# Editing a minibinder against a Shewanella abasic site processing protein

The target is the abasic site processing protein from Shewanella.

Target sequence: MCGRLNVISDPLCDWVSGQLGIKFHSETNNDLRPTQQLGTIALDGGALQQVDASWGIKPDWAKRLMINAQAETVRQKRTFAQAFAQHRAVVPCSGWYEWQQAGGAKQKYLFQGRDGQPLLMAGILYPQIDGSHALVTLTTKPVTSCAPYHHRMPLLIEPQALDFWFHSQPHELDALLIASETPLSIQAC

Starting minibinder: MLFLFFLKEGYSFKEFLKLFKSLARKIRRSSDLNKKEKRKLIRKTRRQLFRFYREYRKKQKKKQ

Co-folded model of the target and the binder:
């Protein structure tokens, strides 16, 4: 699913601004859901800028809002390939939620960076005719530590890979489109 | 100009190698790939990153 985010503005905003050399602003939202606005970061005119977007797209042919794209196929799927080629983004956040099926009941878990380290989720933007943007976040198969909780996880981009993420051709990104072990804290909530 | 790749600092060959080592570590830790697939992807990644760095250096020279 990967459809619920945790955004805690302090220290997220200062961390992003320091890492990327831009002003980044995001309000605290402990339960950020599809259709809501969130801050993303993308290249525009050769420089990184904050681009606010609504989470999800709904093409005319789709019966439901589409909020995720699988990293394994994002470069080939007609719905996603052009946005992946031209409109890659990252979504700064404090964590995300997953629900685990355990013994007939679902248990909610919060996934965060270890020691409160902010996360950067891979995404793709869809510029709209009215000048707004929509966002689809990328998912992967889970790493070993996440696999017991859910069969997908967000694709996480480490800060040192951001230049490669933003400036490379799609066919050069294989290493960034696979899951990796990011140090995470996982807590029942 | 060349600093478009690292928003605040220049992109030295040492920092390029740190990026490659970080991506190689990510590949080695992947649970989705067997040992042969990891080896192939690390080699491919090295080729792609060296191409990326060469293009970066070319753009840096042209902008001067």
């Amino acid at each position: 699913m990967c459809g619920r985010l945790n955004v805690i503005s302090d220290p997220l905003c200062d961390w992003v601004s320091g890492q990327l050399g831009i002003k980044f602003h995001s309000e605290t939202n402990n339960d950020l859901r599809p259709t809501q606005q969130l801050g993303t970061i993308a290249l525009d005119g050769g420089a990184l800028q904050q681009v606010d977007a609504s989470w999800g797209i709904k093409p005319d042919w789709a019966k439901r809002l589409m909020i995720n794209a699988q990293a394994e196929t994002v470069r080939q799927k007609r719905t996603f390939a052009q946005a992946f080629a031209q409109h890659r983004a990252v979504v700064p956040c404090s964590g995300w939620y997953e629900w685990q099926q355990a013994g007939g009941a679902k248990q909610k878990y919060l996934f965060q960076g270890r020691d409160g380290q902010p996360l950067l989720m891979a995404g793709i933007l869809y510029p709209q005719i009215d000048g707004s943007h929509a966002l689809v976040t990328l998912t992967t198969k889970p790493v070993t530590s996440c696999a017991p909780y859910h069969h997908r996880m967000p694709l996480l981009i480490e800060p040192q890979a951001l230049d490669f993420w933003f400036h490379s051709q799609p066919h050069e990104l294989d290493a960034l489109l696979i899951a990796s072990e990011t140090p995470l804290s996982i807590q029942a909530c | 100009m060349l600093f478009l790749f690292f928003l605040k600092e220049g992109y030295s060959f040492k920092e390029f190698l740190k990026l490659f080592k970080s991506l190689a570590r990510k590949i080695r830790r992947s649970s989705d790939l067997n040992k042969k697939e990891k080896r192939k992807l690390i080699r491919k990644t090295r080729r792609q990153l060296f191409r990326f760095y060469r293009e970066y250096r070319k753009k840096q020279k042209k902008k001067q």

Every structure here is generated by a model, and every effect on binding is predicted from those structures rather than measured.

## Helix 2 and its surroundings

Would you expect the binder edits R29E+R51H to destabilise the complex? No, its stability likely stays about the same as with the starting design. At the end of the binder's helix 2, R29 rests against the target's E181, and E29 keeps that contact while placing two negative charges close together. In helix 3, R51 forms a salt bridge with the target's E172, which H51 only grazes. Both changes look unfavourable, so the level result suggests that neither arginine is essential here. The starting design remains the current lead.

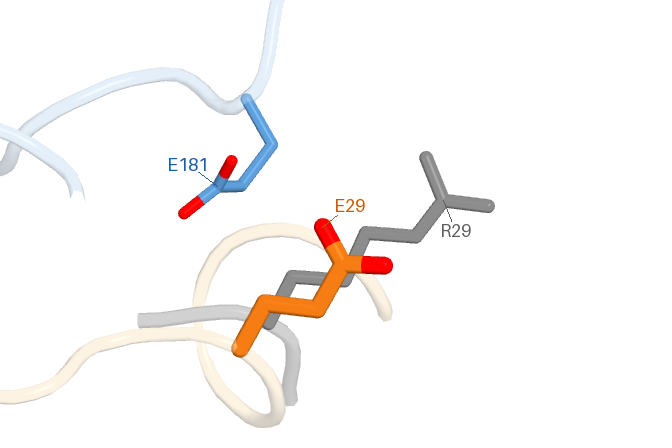
R29E beside the target's E181, with the old side chain in gray, the new one in orange and target residues in blue. These views use one predicted model apiece and draw its polar contacts as dashes; the text counts only contacts that most of the models share.

What does L23F+D32G do to binding? Very little, according to the prediction. The binder's L23, in helix 2, lies against the target's F164 and A175, and the larger phenylalanine also reaches A161 and L176. Meanwhile, glycine at loop position 32 gives up the contact that D32 makes with the target's K141, and the binder's S22 loses its hydrogen bond to Q160. Gains and losses may cancel, but the pair cannot tell us what either edit does alone. Neither is kept.

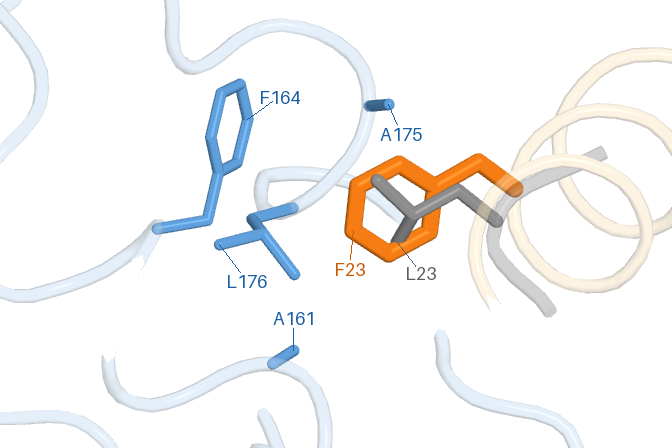
L23F with the target's A161, F164, A175 and L176.

How does the R29Y variant stack up against the current lead? Roughly level in predicted binding. The tyrosine finds no lasting partner, so the binder's contact with the target's E181 disappears, as does a hydrogen bond from its Q48 to the backbone of the target's H171. Position 29 again looks tolerant, and the lead is unchanged.

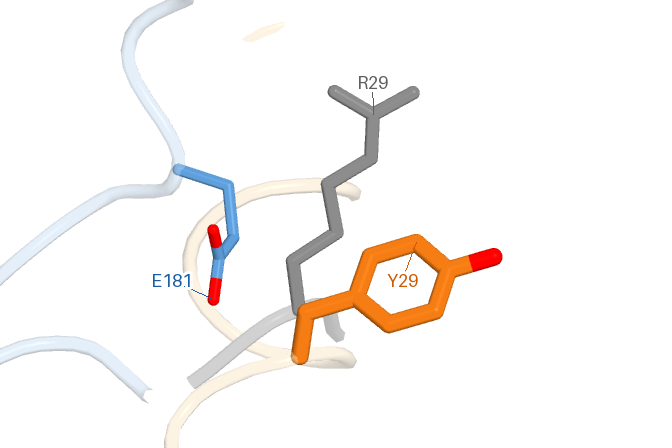
R29Y near the target's E181.

Is E9K+S22F likely to destabilise the complex? No, the model predicts a more stable one. The binder's S22 hydrogen-bonds to the target's E158 and Q160, whereas F22 lays its ring against the same residues. Even polar side chains have carbon stretches that a ring can cover, which may be worth more than exposed hydrogen bonds competing with water.

In helix 1, neither E9 nor K9 holds a steady contact, though lysine could suit this acidic target surface better. The binder's F6 also comes to rest on the target's D163. The credit cannot be divided between the edits, and both go into the new lead.

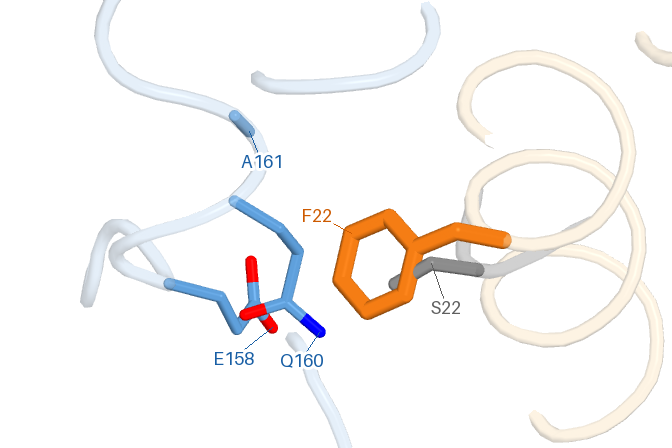
S22F with the target's E158, Q160 and A161.

## Around the target's D163 and F164

What consequence does F5N have for binding? Essentially none is predicted. In the current lead, F5 in the binder's helix 1 only brushes the target's D163, and the smaller, polar asparagine makes no stable contact. In this pose there seems to be little to lose, and F5 stays.

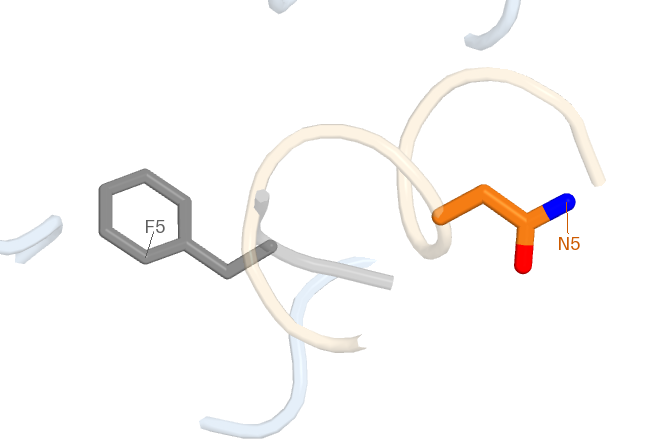
F5N, with the earlier binder laid onto the new pose and no target residue close enough to draw.

Where does L19E stand against the current lead? Behind it in predicted binding. L19, in the binder's helix 2, sits against the target's F164, a natural pairing of two nonpolar side chains. Glutamate only skims Q160, D163 and F164. It probably pays both for the lost hydrophobic contact and for bringing a negative charge near D163. A new contact between the binder's K26 and the target's L176 does not make up for it, and L19 is retained.

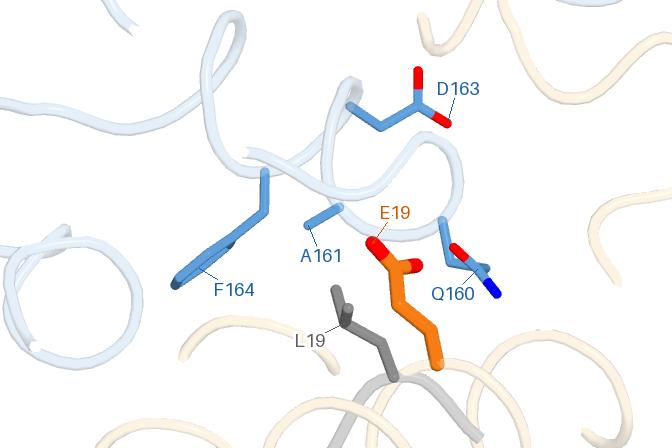
L19E among the target's Q160, A161, D163 and F164.

Would you expect Q48L to destabilise the complex? No, the complex is likely stabilised. Q48, in the binder's helix 3, hydrogen-bonds to the backbone of the target's H171 and leans on E172. Leucine cannot make that hydrogen bond, but it stays against E172 and reaches F164, plausibly giving the aromatic ring better nonpolar cover.

The pose shifts too. The binder's L2 now meets the target's F164 and H167 and makes a backbone-to-backbone hydrogen bond with H167. In exchange, the binder's F6 and F52 leave H167, and its L49 leaves F164. The benefit may come from this rearrangement as well as from the leucine itself. Q48L joins E9K+S22F in the lead.

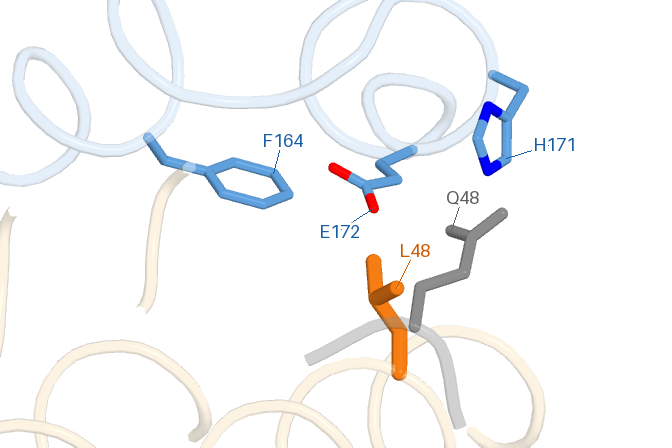
Q48L with the target's F164, H171 and E172.

What happens to binding with L48K? It is predicted to become much weaker. A lysine near the target's E172 sounds attractive, but K48 merely lies against it, forms no salt bridge and loses F164. The pose moves again, and the binder's L2 lets go of F164 and H167. The binder's L49 returns to F164 and its R51 regains the salt bridge with E172, without rescuing the result. With glutamine and lysine both trailing leucine, this position appears to want a nonpolar side chain, and L48 stays.

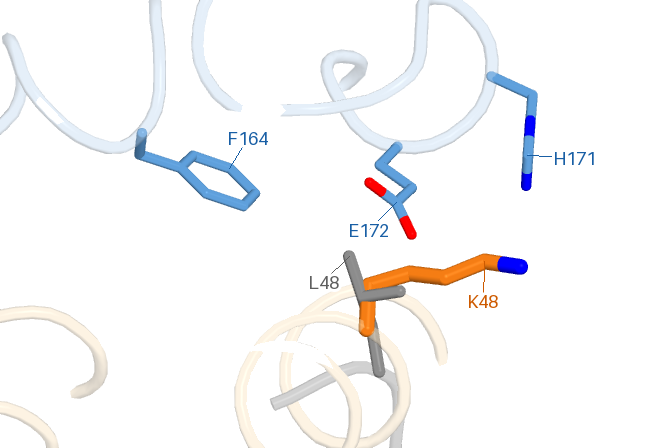
L48K with the target's F164, H171 and E172.

How does F6D compare with the current lead? It falls behind in the prediction. The binder's F6 only just reaches the target's D163, and aspartate holds no contact, so the direct loss is small. However, the binder's L2 again loses its hold on F164 and H167, while its L4 meets D163 and helix 2 picks up contacts with A161 and A175. A negative charge near D163 may unsettle the placement of helix 1. The edit is dropped.

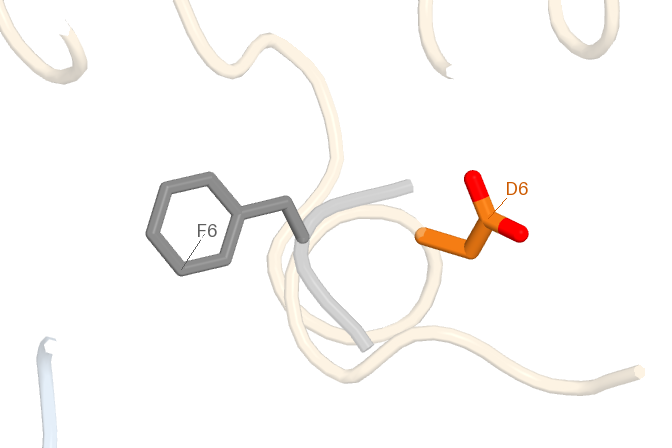
F6D, with the earlier binder laid onto the new pose and no target residue near enough to show.

## The hydrophobic patch under helix 2

Should L23M destabilise the complex? Yes, it likely does. Methionine touches the same target residues as the binder's L23, namely F164, A175 and L176, so those contacts do not explain the result. Nearby, the binder's L19 loses F164, although its K26, L41 and L49 gain contacts. One possibility is that a flexible, unbranched chain fills this space less snugly than leucine. The lead keeps L23.

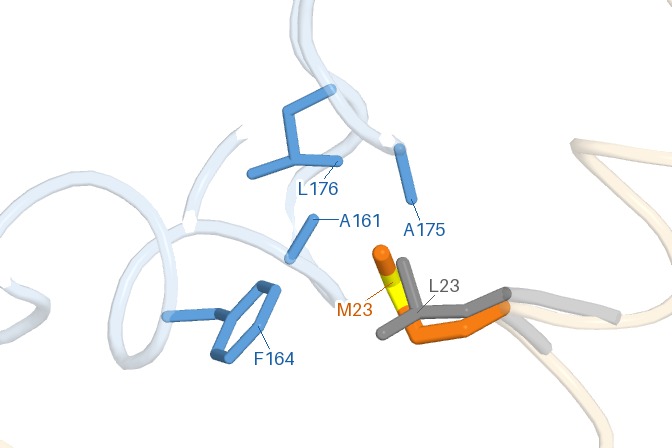
L23M with the target's A161, F164, A175 and L176.

What consequence does L23A have for binding? Predicted binding becomes far weaker. Alanine is too short to keep hold of the target's F164, A175 or L176, and the binder's L48 also loses F164. The likely cause is a gap in the hydrophobic centre of the interface. Position 23 seems to need bulk, as the earlier tolerance of phenylalanine alongside D32G also suggests, while methionine hints that shape matters too. L23 stays.

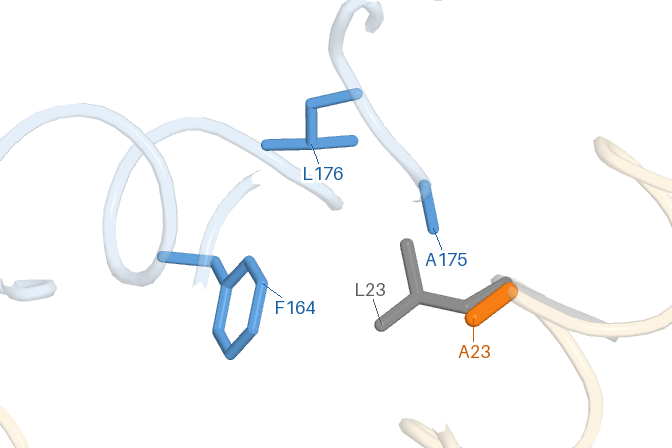
L23A facing the target's F164, A175 and L176.

## The binder's loop and helix 3

How does R29Y+S31M measure up to the current lead? The two are predicted to be about level. The binder's Y29 stays against the target's E181 and adds a hydrogen bond between their backbones. In the loop, S31 hydrogen-bonds to the backbone of the target's T144, whereas M31 lies against A179 and E181 and bonds to A179 through its own backbone.

The neighbours adjust as well: the binder's K26 swaps its hydrogen bond from the target's I178 to S180, and its D32 moves from K141 to A179. This edge of the interface appears to have several similarly good arrangements. Neither edit is carried forward.

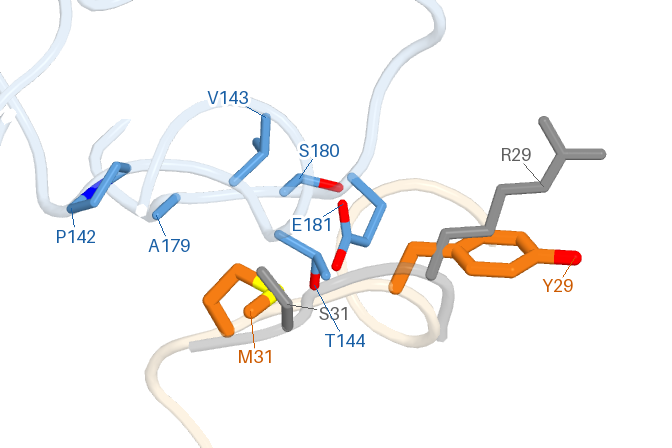
R29Y+S31M with the target's P142, V143, T144, A179, S180 and E181.

Would you expect F52H to destabilise the complex? No, a gain in stability is predicted. In the current lead, F52 in the binder's helix 3 rests on the target's E172, but has no polar group to offer its carboxylate. Histidine keeps a flat ring in contact and adds a hydrogen bond, which probably makes it the better match.

Farther away, the binder's K26, R29 and S31 gain backbone hydrogen bonds with the target's S180, E181 and A179, respectively, while K26 loses its bond to I178 and L23 leaves A175. Similar loop bonds appear in the previous variant without a predicted gain, which points towards the histidine's own contact. F52H becomes part of the lead.

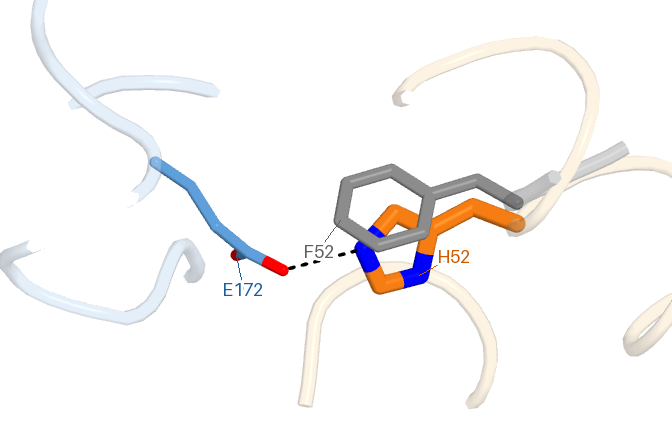
F52H beside the target's E172.

## Helix 1 and the N-terminus

What does F5N do to binding in this lead? It is predicted to weaken it. The binder's F5 now lies against the target's D163 and H167, and asparagine holds neither. The binder's L2 also loses its contact with F164 and its backbone bond to H167, and K9 loses the salt bridge it makes with D163 in this lead. The same edit is neutral in the earlier design, where F5 hardly reaches the target, so its value seems to depend on how helix 1 is seated. F5 is kept.

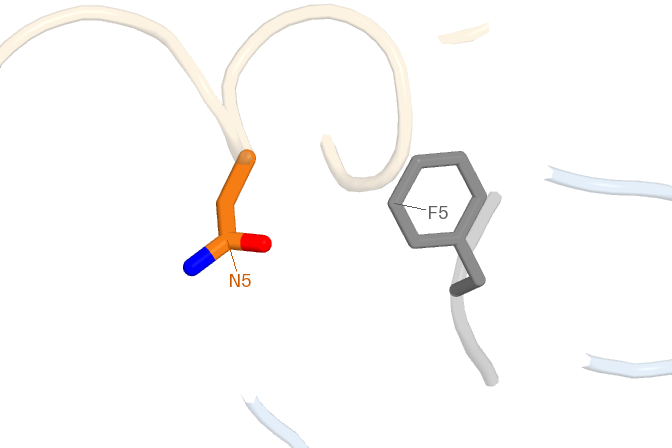
F5N, with the current lead laid onto the new pose and no target residue close enough to draw.

How does M1S+F5N stack up against the current lead? Behind it, by the model's estimate. The binder's M1 only brushes the target's H167 and Q169, and serine makes no steady contact. This time N5 has a backbone hydrogen bond with the target's D163, which the binder's L4 also touches, but the same L2 and K9 interactions vanish. Since F5N alone brings a predicted loss, M1S need not be to blame. Both edits are set aside.

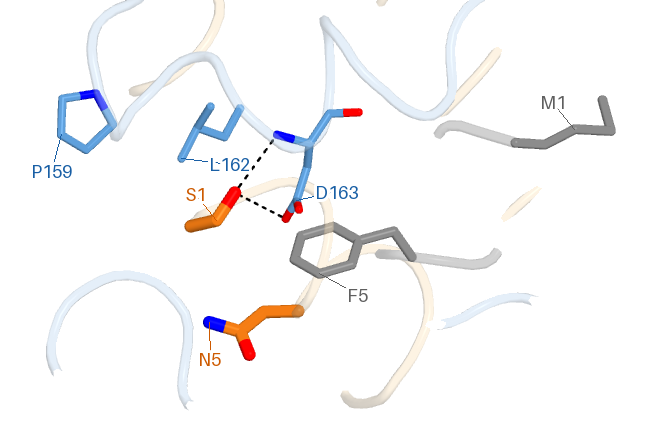
M1S+F5N with the target's P159, L162 and D163, the current lead laid onto the new pose.

Is L2N likely to destabilise the complex? Yes, that is the prediction. The binder's L2 covers the target's F164 and hydrogen-bonds to H167 through the backbone. N2 ends up loosely beside a different stretch of the target, G18 to G21, and the binder's K9 loses its salt bridge with D163. Asparagine could in principle make the same backbone bond, so the leucine side chain is probably what holds the main chain in position. L2 remains.

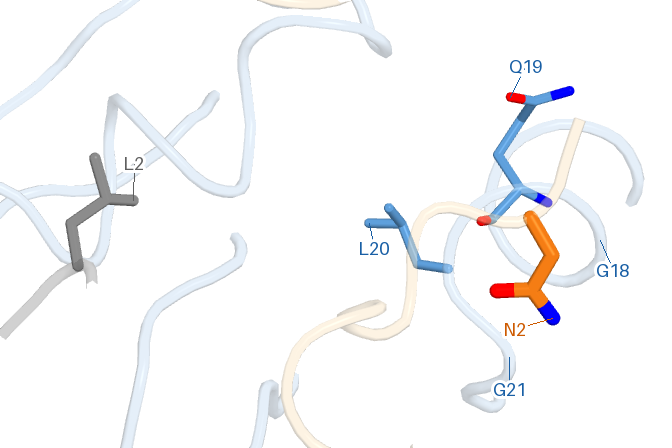
L2N near the target's G18, Q19, L20 and G21, with the current lead laid onto the new pose.

What consequence does F5M+L41F have for binding? A large loss is predicted. The binder's M5 touches the target's D163 and has a backbone hydrogen bond with it, but lacks F5's contact with H167. In helix 3, F41 rests on the target's D174 just as L41 does.

The pose shifts, and although the binder's F6, L23 and K26 gain contacts, L2 again loses F164 and its bond to H167, and K9 loses its salt bridge. That resembles the recent F5N variants, but the bulkier residue at 41 could also contribute. Neither edit is adopted.

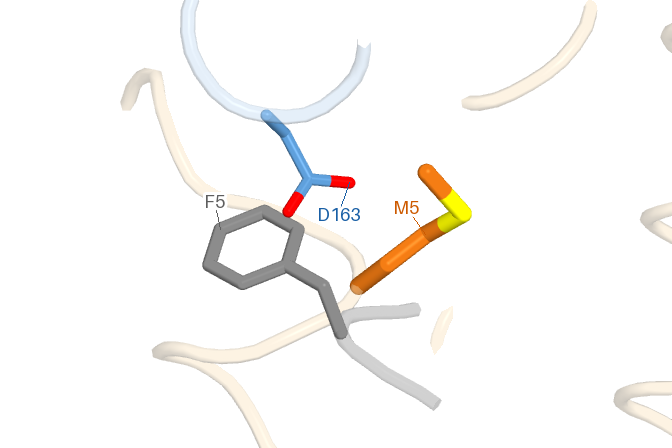
F5M beside the target's D163, with the current lead laid onto the new pose.

## What this target wants from a binder

The best design overall carries E9K+S22F+Q48L+F52H. It is predicted to bind far better than the starting design, and its interface is modelled with confidence.

Final minibinder: MLFLFFLKKGYSFKEFLKLFKFLARKIRRSSDLNKKEKRKLIRKTRRLLFRHYREYRKKQKKKQ

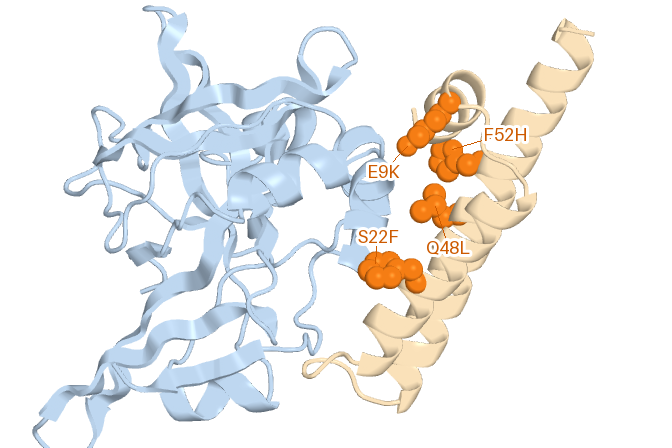
The whole final complex, with the target in pale blue, the binder in pale orange and side chains that differ from the start as orange spheres.

Above all, the predictions favour nonpolar cover for the target's F164. Leucines at binder positions 2, 19, 23 and 48 converge on it from all three helices, joined by L49, with L23 also reaching the target's L176. In helix 1, they favour phenylalanine at 5, against the target's D163 and H167, where it appears to help seat L2.

Around that centre, the predictions favour side chains suited to an acidic rim. The binder's H52 offers a ring and a hydrogen bond to the target's E172. The binder's K9 pairs with D163 and its F22 covers E158, Q160 and A161, though those two edits are only tested together. Binder positions 29, 31, 32 and 51 seem more forgiving in the combinations tried.

The changes to avoid, by these predictions, are charge at binder positions 19 or 48, aspartate at 6, alanine or methionine at 23, and asparagine at 2 or, once helix 1 is seated, at 5. More generally, the models favour keeping the binder's N-terminal end against the target's F164 and H167, since every variant that loses this hold is predicted to bind more weakly.